# Substitutions in a minibinder against a DUF1858 protein

The target is a bacterial DUF1858 domain-containing protein.

Target sequence: MKTPPQDIPNPITPEMTVLDIVSRYRETEAVFKNYDTYAGECICCKALFDSLQDVADRYALNLPELLDALNEAIRQE

Starting binder sequence: SFKFRKVSKKEAERLKSQDIIFVEEIEIDGMVVEIFRDEKERSYVVFVETGEGIRYVKNLTDEQLGHFLDTLDIEWEQNQ

The predicted pose of the binder on its target:
């Protein structure tokens, strides 16, 4: 049985791939698009199969900040 | 989630030589998506080629394939 997201305070984790995240939570695509300008390329296109940890390492992003933004996006609905 | 696994070029060629039927190839922004039909399993097989290698998944239902393509903003019309 699928539990609602509100039973998991921060369902997005560093081990999830970009594909895992955006396929489950379509609204997170906009969060990645905000980072594309800083990254200099389309994260969802170029890092689709990479974990968030790998994305943060590759583009020198603040991983805690990225995780907060993603998890906040799914709570805002 | 989708259970893509990385395969070598040689392994991809072997997998494509199995009893699966080519359906469509879609190219988007440096990514090549190849869709095959497995009539025996009544399912889809997808290869995704990027600059970092080839990913492979099998046994996708119609809904799973549609969901994957929708995630990539690919409008998919099945020819049955």
């Amino acid at each position: 049985m699928k539990t609602p997201p509100q039973d998991i305070p921060n369902p997005i984790t560093p081990e999830m791939t970009v594909l895992d995240i955006v396929s489950r939570y379509r609204e997170t695509e906009a969060v990645f698009k905000n980072y594309d300008t800083y990254a200099g390329e389309c994260i969802c296109c170029k890092a689709l199969f990479d974990s968030l940890q790998d994305v943060a390492d590759r583009y020198a992003l603040n991983l805690p900040e990225l995780l907060d933004a993603l998890n906040e996006a799914i709570r805002q609905e | 989630s989708f259970k893509f696994r990385k395969v070598s070029k040689k392994e991809a060629e072997r997998l494509k030589s199995q009893d699966i039927i080519f359906v469509e190839e879609i190219e988007i922004d440096g990514m090549v998506v190849e869709i095959f039909r497995d009539e025996k399993e009544r399912s889809y097989v997808v290869f995704v080629e990027t600059g970092e290698g080839i990913r492979y998944v099998k046994n996708l239902t119609d809904e799973q394939l549609g969901h994957f393509l929708d995630t990539l903003d690919i409008e998919w019309e099945q020819n049955q």

All structures and binding outcomes here are computed, and none has been tested by experiment.

## 1. V48D

Problem: Binder V48, on strand 3, rests against target F49. Characterise the effect of V48D on binding to the target.

Solution: Unfavourable: predicted binding suffers, and the starting design remains the parent. The variant cannot be placed reliably on the target. A charged carboxylate is probably a poor replacement for valine beside an aromatic ring.

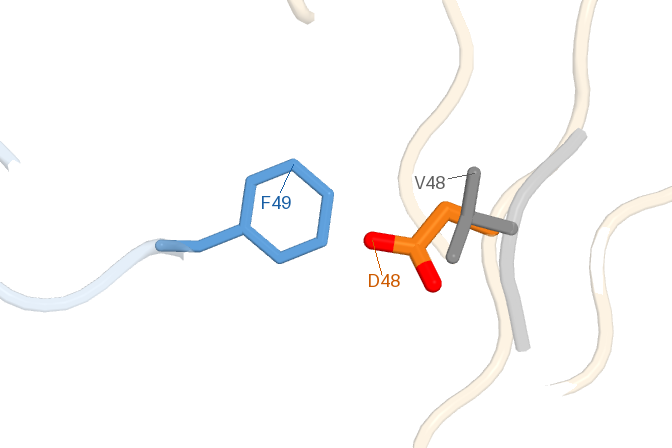
V48D laid onto the parent's pose near target F49, with the old side chain grey, the new one orange and target residues blue. Throughout, dashed lines are the polar contacts of just the one model drawn; some don't hold up in repeat predictions, and the text doesn't count them.

## 2. D29E+R55P

Problem: In the binder, loop residue D29 touches target C45, and R55 on strand 4 lies against target F49. Does D29E+R55P strengthen or weaken the complex?

Solution: It is predicted to weaken it, so the parent stays. No trustworthy pose emerges. Proline may disrupt the strand's hydrogen bonding, but its effect cannot be separated from that of D29E.

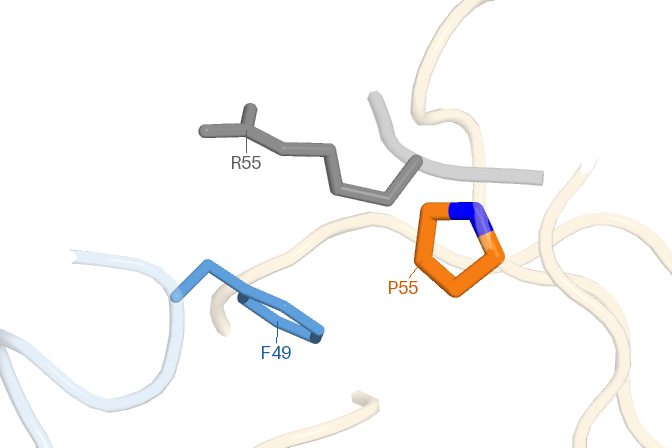
R55P beside target F49.

## 3. D73N

Problem: Binder D73, on helix 2, forms a salt bridge with target R26. Does D73N make this a weaker binder?

Solution: Yes, weaker in the prediction, and the variant is dropped. Its placement is uncertain. Asparagine keeps the shape but removes the charge, which suggests that attraction to target R26 matters in this parent.

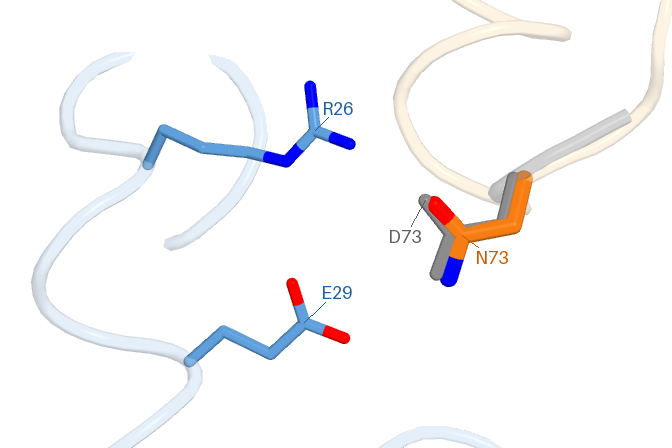
D73N laid onto the parent's pose near target R26 and E29.

## 4. R55Y+E75I

Problem: Binder R55 touches target F49, while E75 on the binder's helix 2 has no consistent partner. Characterise the effect of R55Y+E75I on binding.

Solution: Favourable: predicted binding improves greatly, and this variant becomes the parent. Binder Y55 keeps the contact with target F49, and I75 meets target C44. Binder I74 now reaches target R26 and E29, and binder Q78 also reaches E29. Target R26 loses its backbone hydrogen bond with binder D70 and its salt bridge with binder D73. Better nonpolar packing plausibly outweighs those losses, though this variant cannot divide the credit between the substitutions.

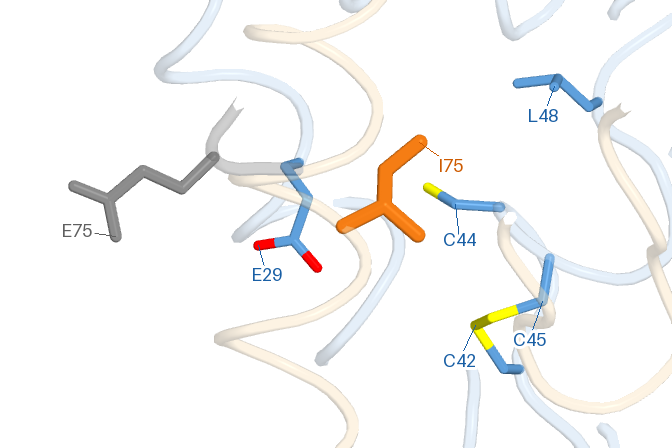
E75I near target E29, C42, C44, C45 and L48, with the old binder laid onto the new pose.

## 5. S1Q+I74R

Problem: The binder's terminal S1 touches target D20, and its helix 2 residue I74 touches target R26 and E29. Does S1Q+I74R strengthen or weaken the complex?

Solution: It does neither in the model, and the parent is kept. Binder Q1 hydrogen-bonds to target R24. Binder R74 forms a salt bridge with target E29 and a hydrogen bond to the backbone of target V22, but lies against the target's positive R26. Repulsion may cancel the gains.

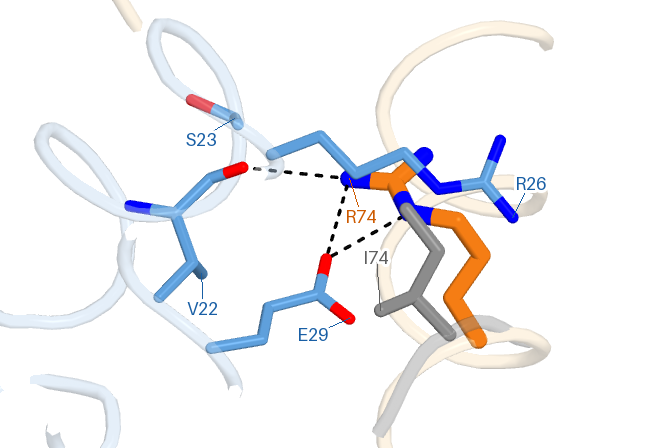
I74R among target V22, S23, R26 and E29.

## 6. Q78N

Problem: Binder Q78, on helix 2, leans on target E29 and has a backbone hydrogen bond to target K33. Does Q78N make this a weaker binder?

Solution: No, predicted binding is essentially unchanged, and the parent stays. Asparagine keeps both contacts and adds a hydrogen bond to target E29. That bond may gain little because it replaces bonds to water.

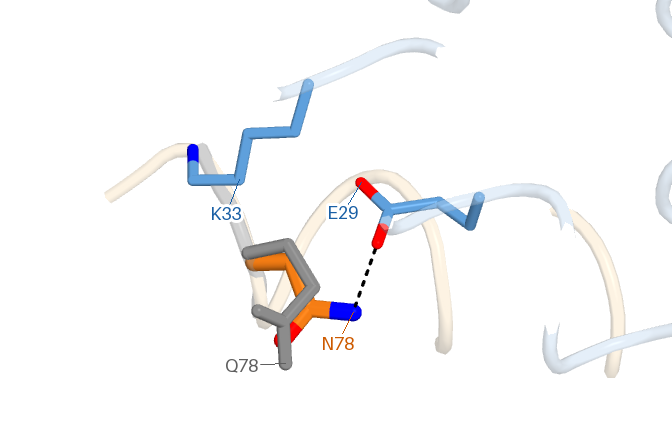
Q78N beside target E29 and K33.

## 7. F4M

Problem: Binder loop residue F4 sits against target L19 and F49. Characterise the effect of F4M on binding.

Solution: Unfavourable: predicted binding suffers badly, and F4 is retained. The modelled complex is too uncertain to assign contacts. Methionine is also nonpolar, so this patch seems to need the broad, rigid shape of the ring.

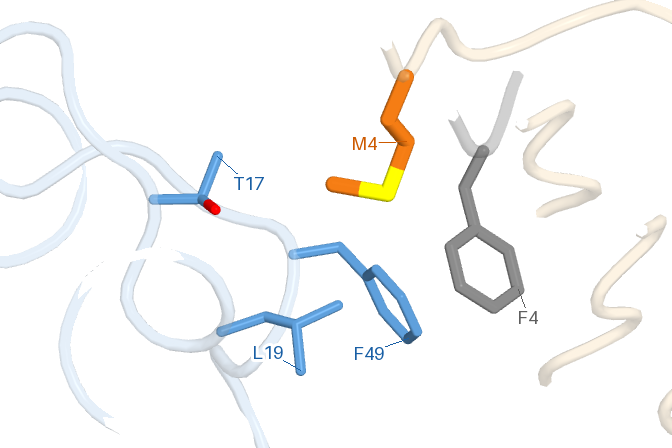
F4M near target T17, L19 and F49.

## 8. I75Y+N79V

Problem: On the binder's helix 2, I75 touches target C44, and N79 touches target C42 and C45. Does I75Y+N79V strengthen or weaken the complex?

Solution: It weakens the modelled complex greatly and is discarded. Binder Y75 lands on target L19 and L48, while binder V79 finds no lasting contact. The pose shifts: binder M31 and F68 meet target F49, and binder Y55 hydrogen-bonds to target D50. However, binder F2 and F4 leave target L19, and binder H67 loses its hydrogen bond to target S23. Tyrosine may be too bulky here, though losing the asparagine could also contribute.

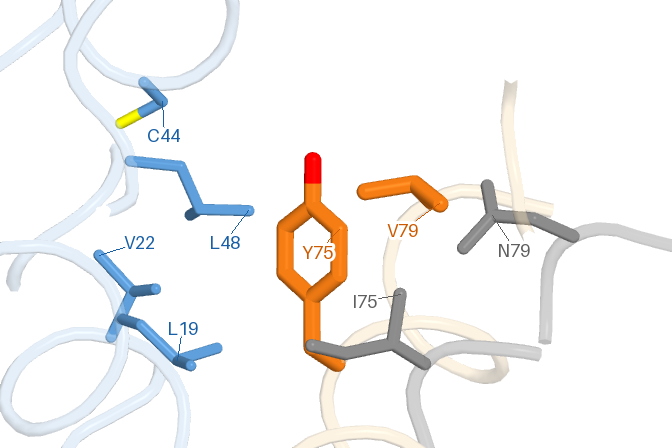
I75Y+N79V near target L19, V22, C44 and L48, with the old binder laid onto the new pose.

## 9. H67I

Problem: Binder H67, on helix 2, touches target S23 and hydrogen-bonds to its backbone. Does H67I make this a weaker binder?

Solution: No, a stronger one by prediction, and it becomes the parent. Isoleucine only grazes target S23, while binder T71 gains contact with target L19. The helix may settle better against the target, but the contacts at position 67 do not explain the gain.

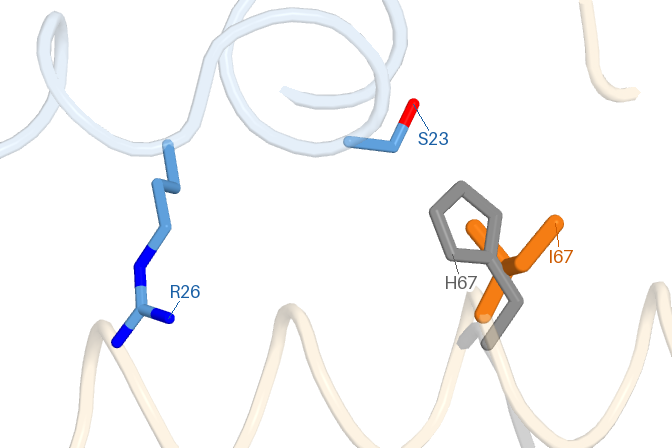
H67I beside target S23 and R26.

## 10. I74F

Problem: Binder I74 lies against target R26 and E29. Characterise the effect of I74F on binding.

Solution: Favourable: computed binding improves, and I74F is carried forward. Phenylalanine keeps both contacts and reaches target V22, as does the neighbouring binder I75. The ring probably covers the valine and the carbon portions of the charged side chains, without the repulsion that arginine faces here.

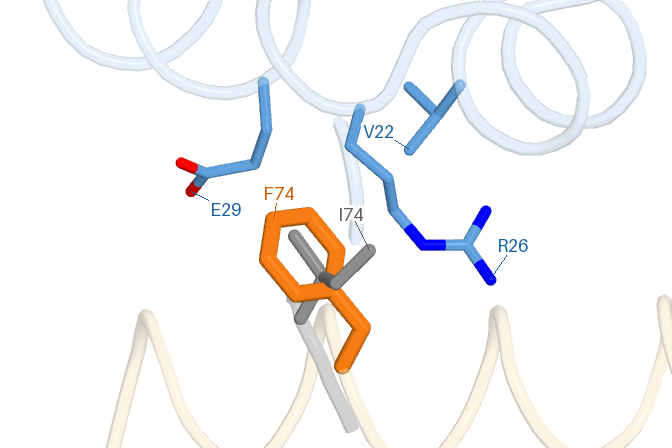
I74F among target V22, R26 and E29.

## 11. K3P+T50S

Problem: Binder loop residue K3 has no regular target contact, and binder T50, on strand 3, just brushes target F49. Does K3P+T50S strengthen or weaken the complex?

Solution: It is predicted to do neither, so the parent stands. Neither new residue engages the target consistently. Both positions seem peripheral enough to tolerate these substitutions.

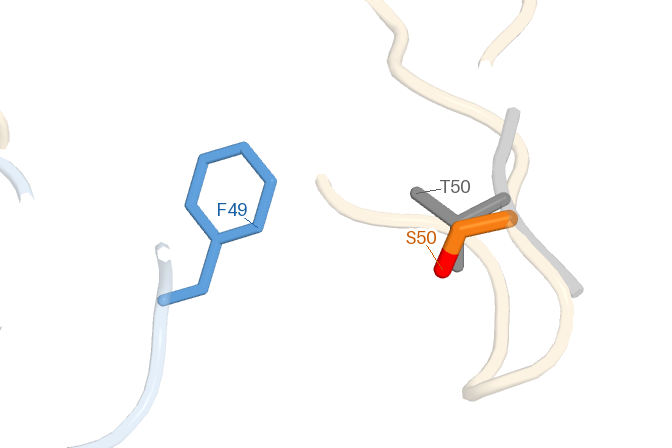
T50S near target F49.

## 12. M31Q

Problem: Binder M31, on strand 2, rests on target L48. Does M31Q make this a weaker binder?

Solution: Yes, it is expected to be weaker, and M31 stays. Glutamine makes no stable contact. Binder F4 trades target L19 for T17, and binder W76 picks up target C45. A polar amide probably suits the target's leucine less well than methionine does.

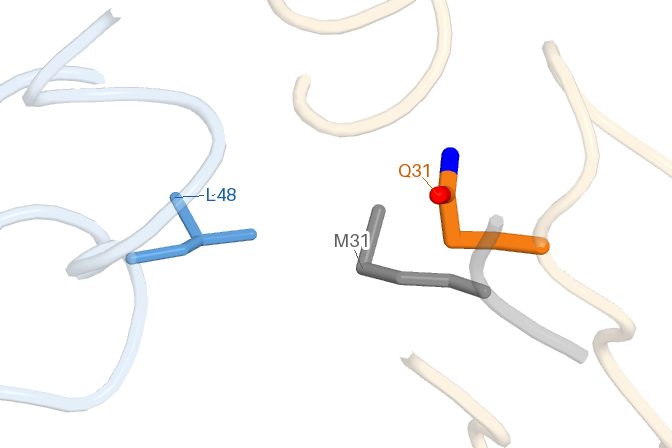
M31Q near target L48.

## 13. Q78R

Problem: Binder Q78 still touches target E29 and has its backbone hydrogen bond to target K33. Characterise the effect of Q78R on binding.

Solution: Neutral: predicted binding is about the same, and the parent is retained. Arginine preserves those contacts and adds a salt bridge with target E29, but the nearby positive charge of target K33 may offset it.

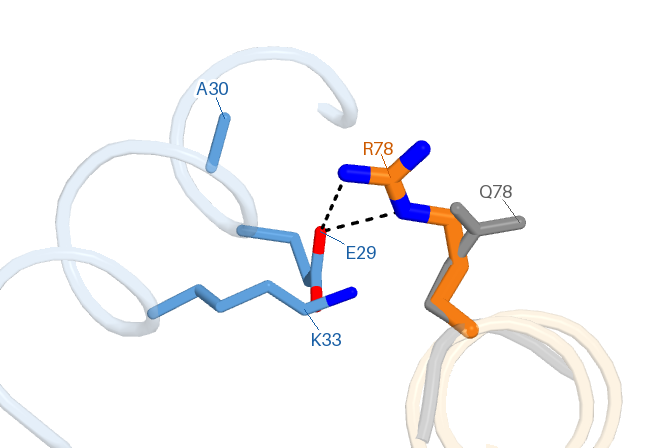
Q78R beside target E29, A30 and K33.

## 14. E52R

Problem: Binder loop residue E52 forms a salt bridge with target R58. Does E52R strengthen or weaken the complex?

Solution: Neither, according to the prediction, so E52 stays. Arginine forms salt bridges with target E41 and D50 and hydrogen-bonds to target Y59 and the K46 backbone. It also lies against target K46 and the like-charged R58. Repulsion and the cost of shedding water may balance the new bonds.

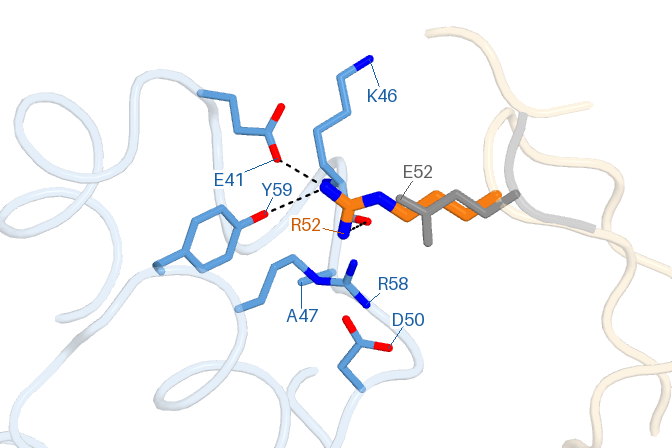
E52R among target E41, K46, D50, R58 and Y59.

## 15. I75E

Problem: Binder I75 nestles against target V22 and C44. Does I75E make this a weaker binder?

Solution: Yes, far weaker in the model, and the parent is kept. Glutamate still touches target C44 but presses against the target's negative E29, and binder T71 and F74 both lose target V22. Charge repulsion and lost nonpolar packing are the likely causes. This single reversal suggests that E75I contributes to the gain in variant 4, leaving the share of R55Y unknown.

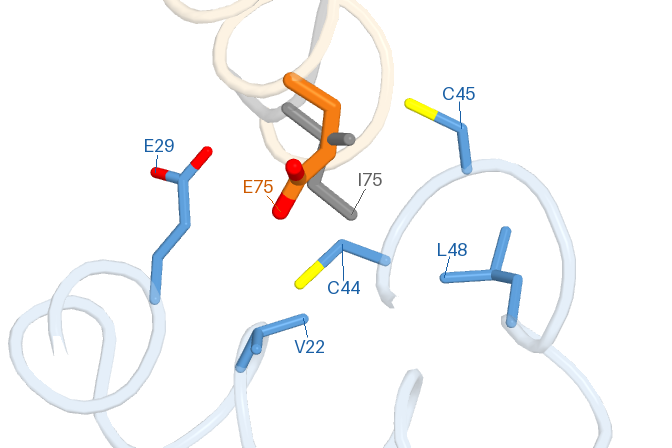
I75E near target V22, E29, C44, C45 and L48.

## 16. E52N

Problem: Binder E52 pairs with the opposite charge of target R58. Characterise the effect of E52N on binding.

Solution: Neutral: computed binding is essentially unaltered, and the parent stays. Asparagine makes only glancing contact with target K46 and R58. Negative, positive and neutral side chains fare alike here, so the salt bridge appears dispensable.

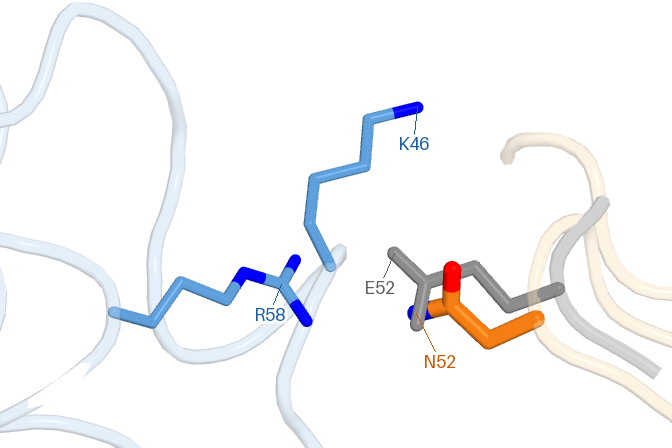
E52N near target K46 and R58.

## What the target wants from a binder

The best design is variant 10, which carries R55Y+H67I+I74F+E75I. It has a confidently modelled interface and is predicted to bind far better than the start.

Final binder sequence: SFKFRKVSKKEAERLKSQDIIFVEEIEIDGMVVEIFRDEKERSYVVFVETGEGIYYVKNLTDEQLGIFLDTLDFIWEQNQ

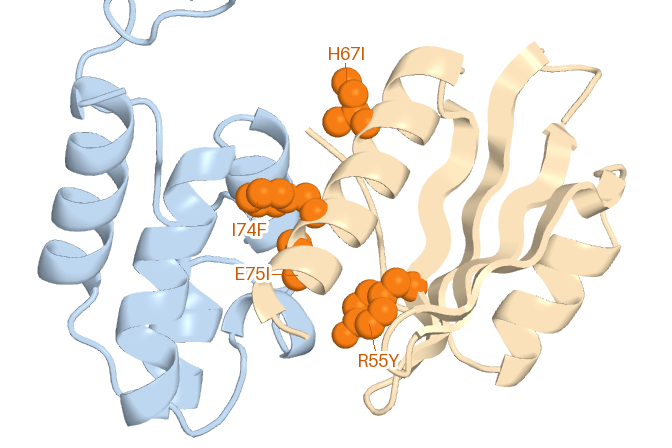
The final complex, with the target pale blue, the binder pale orange and the side chains that differ from the start as orange spheres.

The predictions favour nonpolar coverage of two target areas. The first is L19, L48 and F49, met by binder F2, F4, M31, V48, Y55 and F68. Here the binder does best with an aromatic ring at position 4 and nonpolar side chains at 31 and 48.

The second area includes target V22, S23, R26, E29 and the cysteines C42, C44 and C45, and is met by T71, F74, I75, Q78 and N79 on the binder's helix 2. The predictions favour phenylalanine at binder position 74 and isoleucine at 75, along with isoleucine over histidine at 67.

They disfavour acidic side chains at binder positions 48 and 75, methionine at 4 and glutamine at 31, as well as neutralising D73 while it pairs with target R26. D29E+R55P and I75Y+N79V are also best avoided, though each is judged only as a pair. Extra salt bridges or hydrogen bonds from binder positions 52, 74 and 78 bring no clear predicted gain.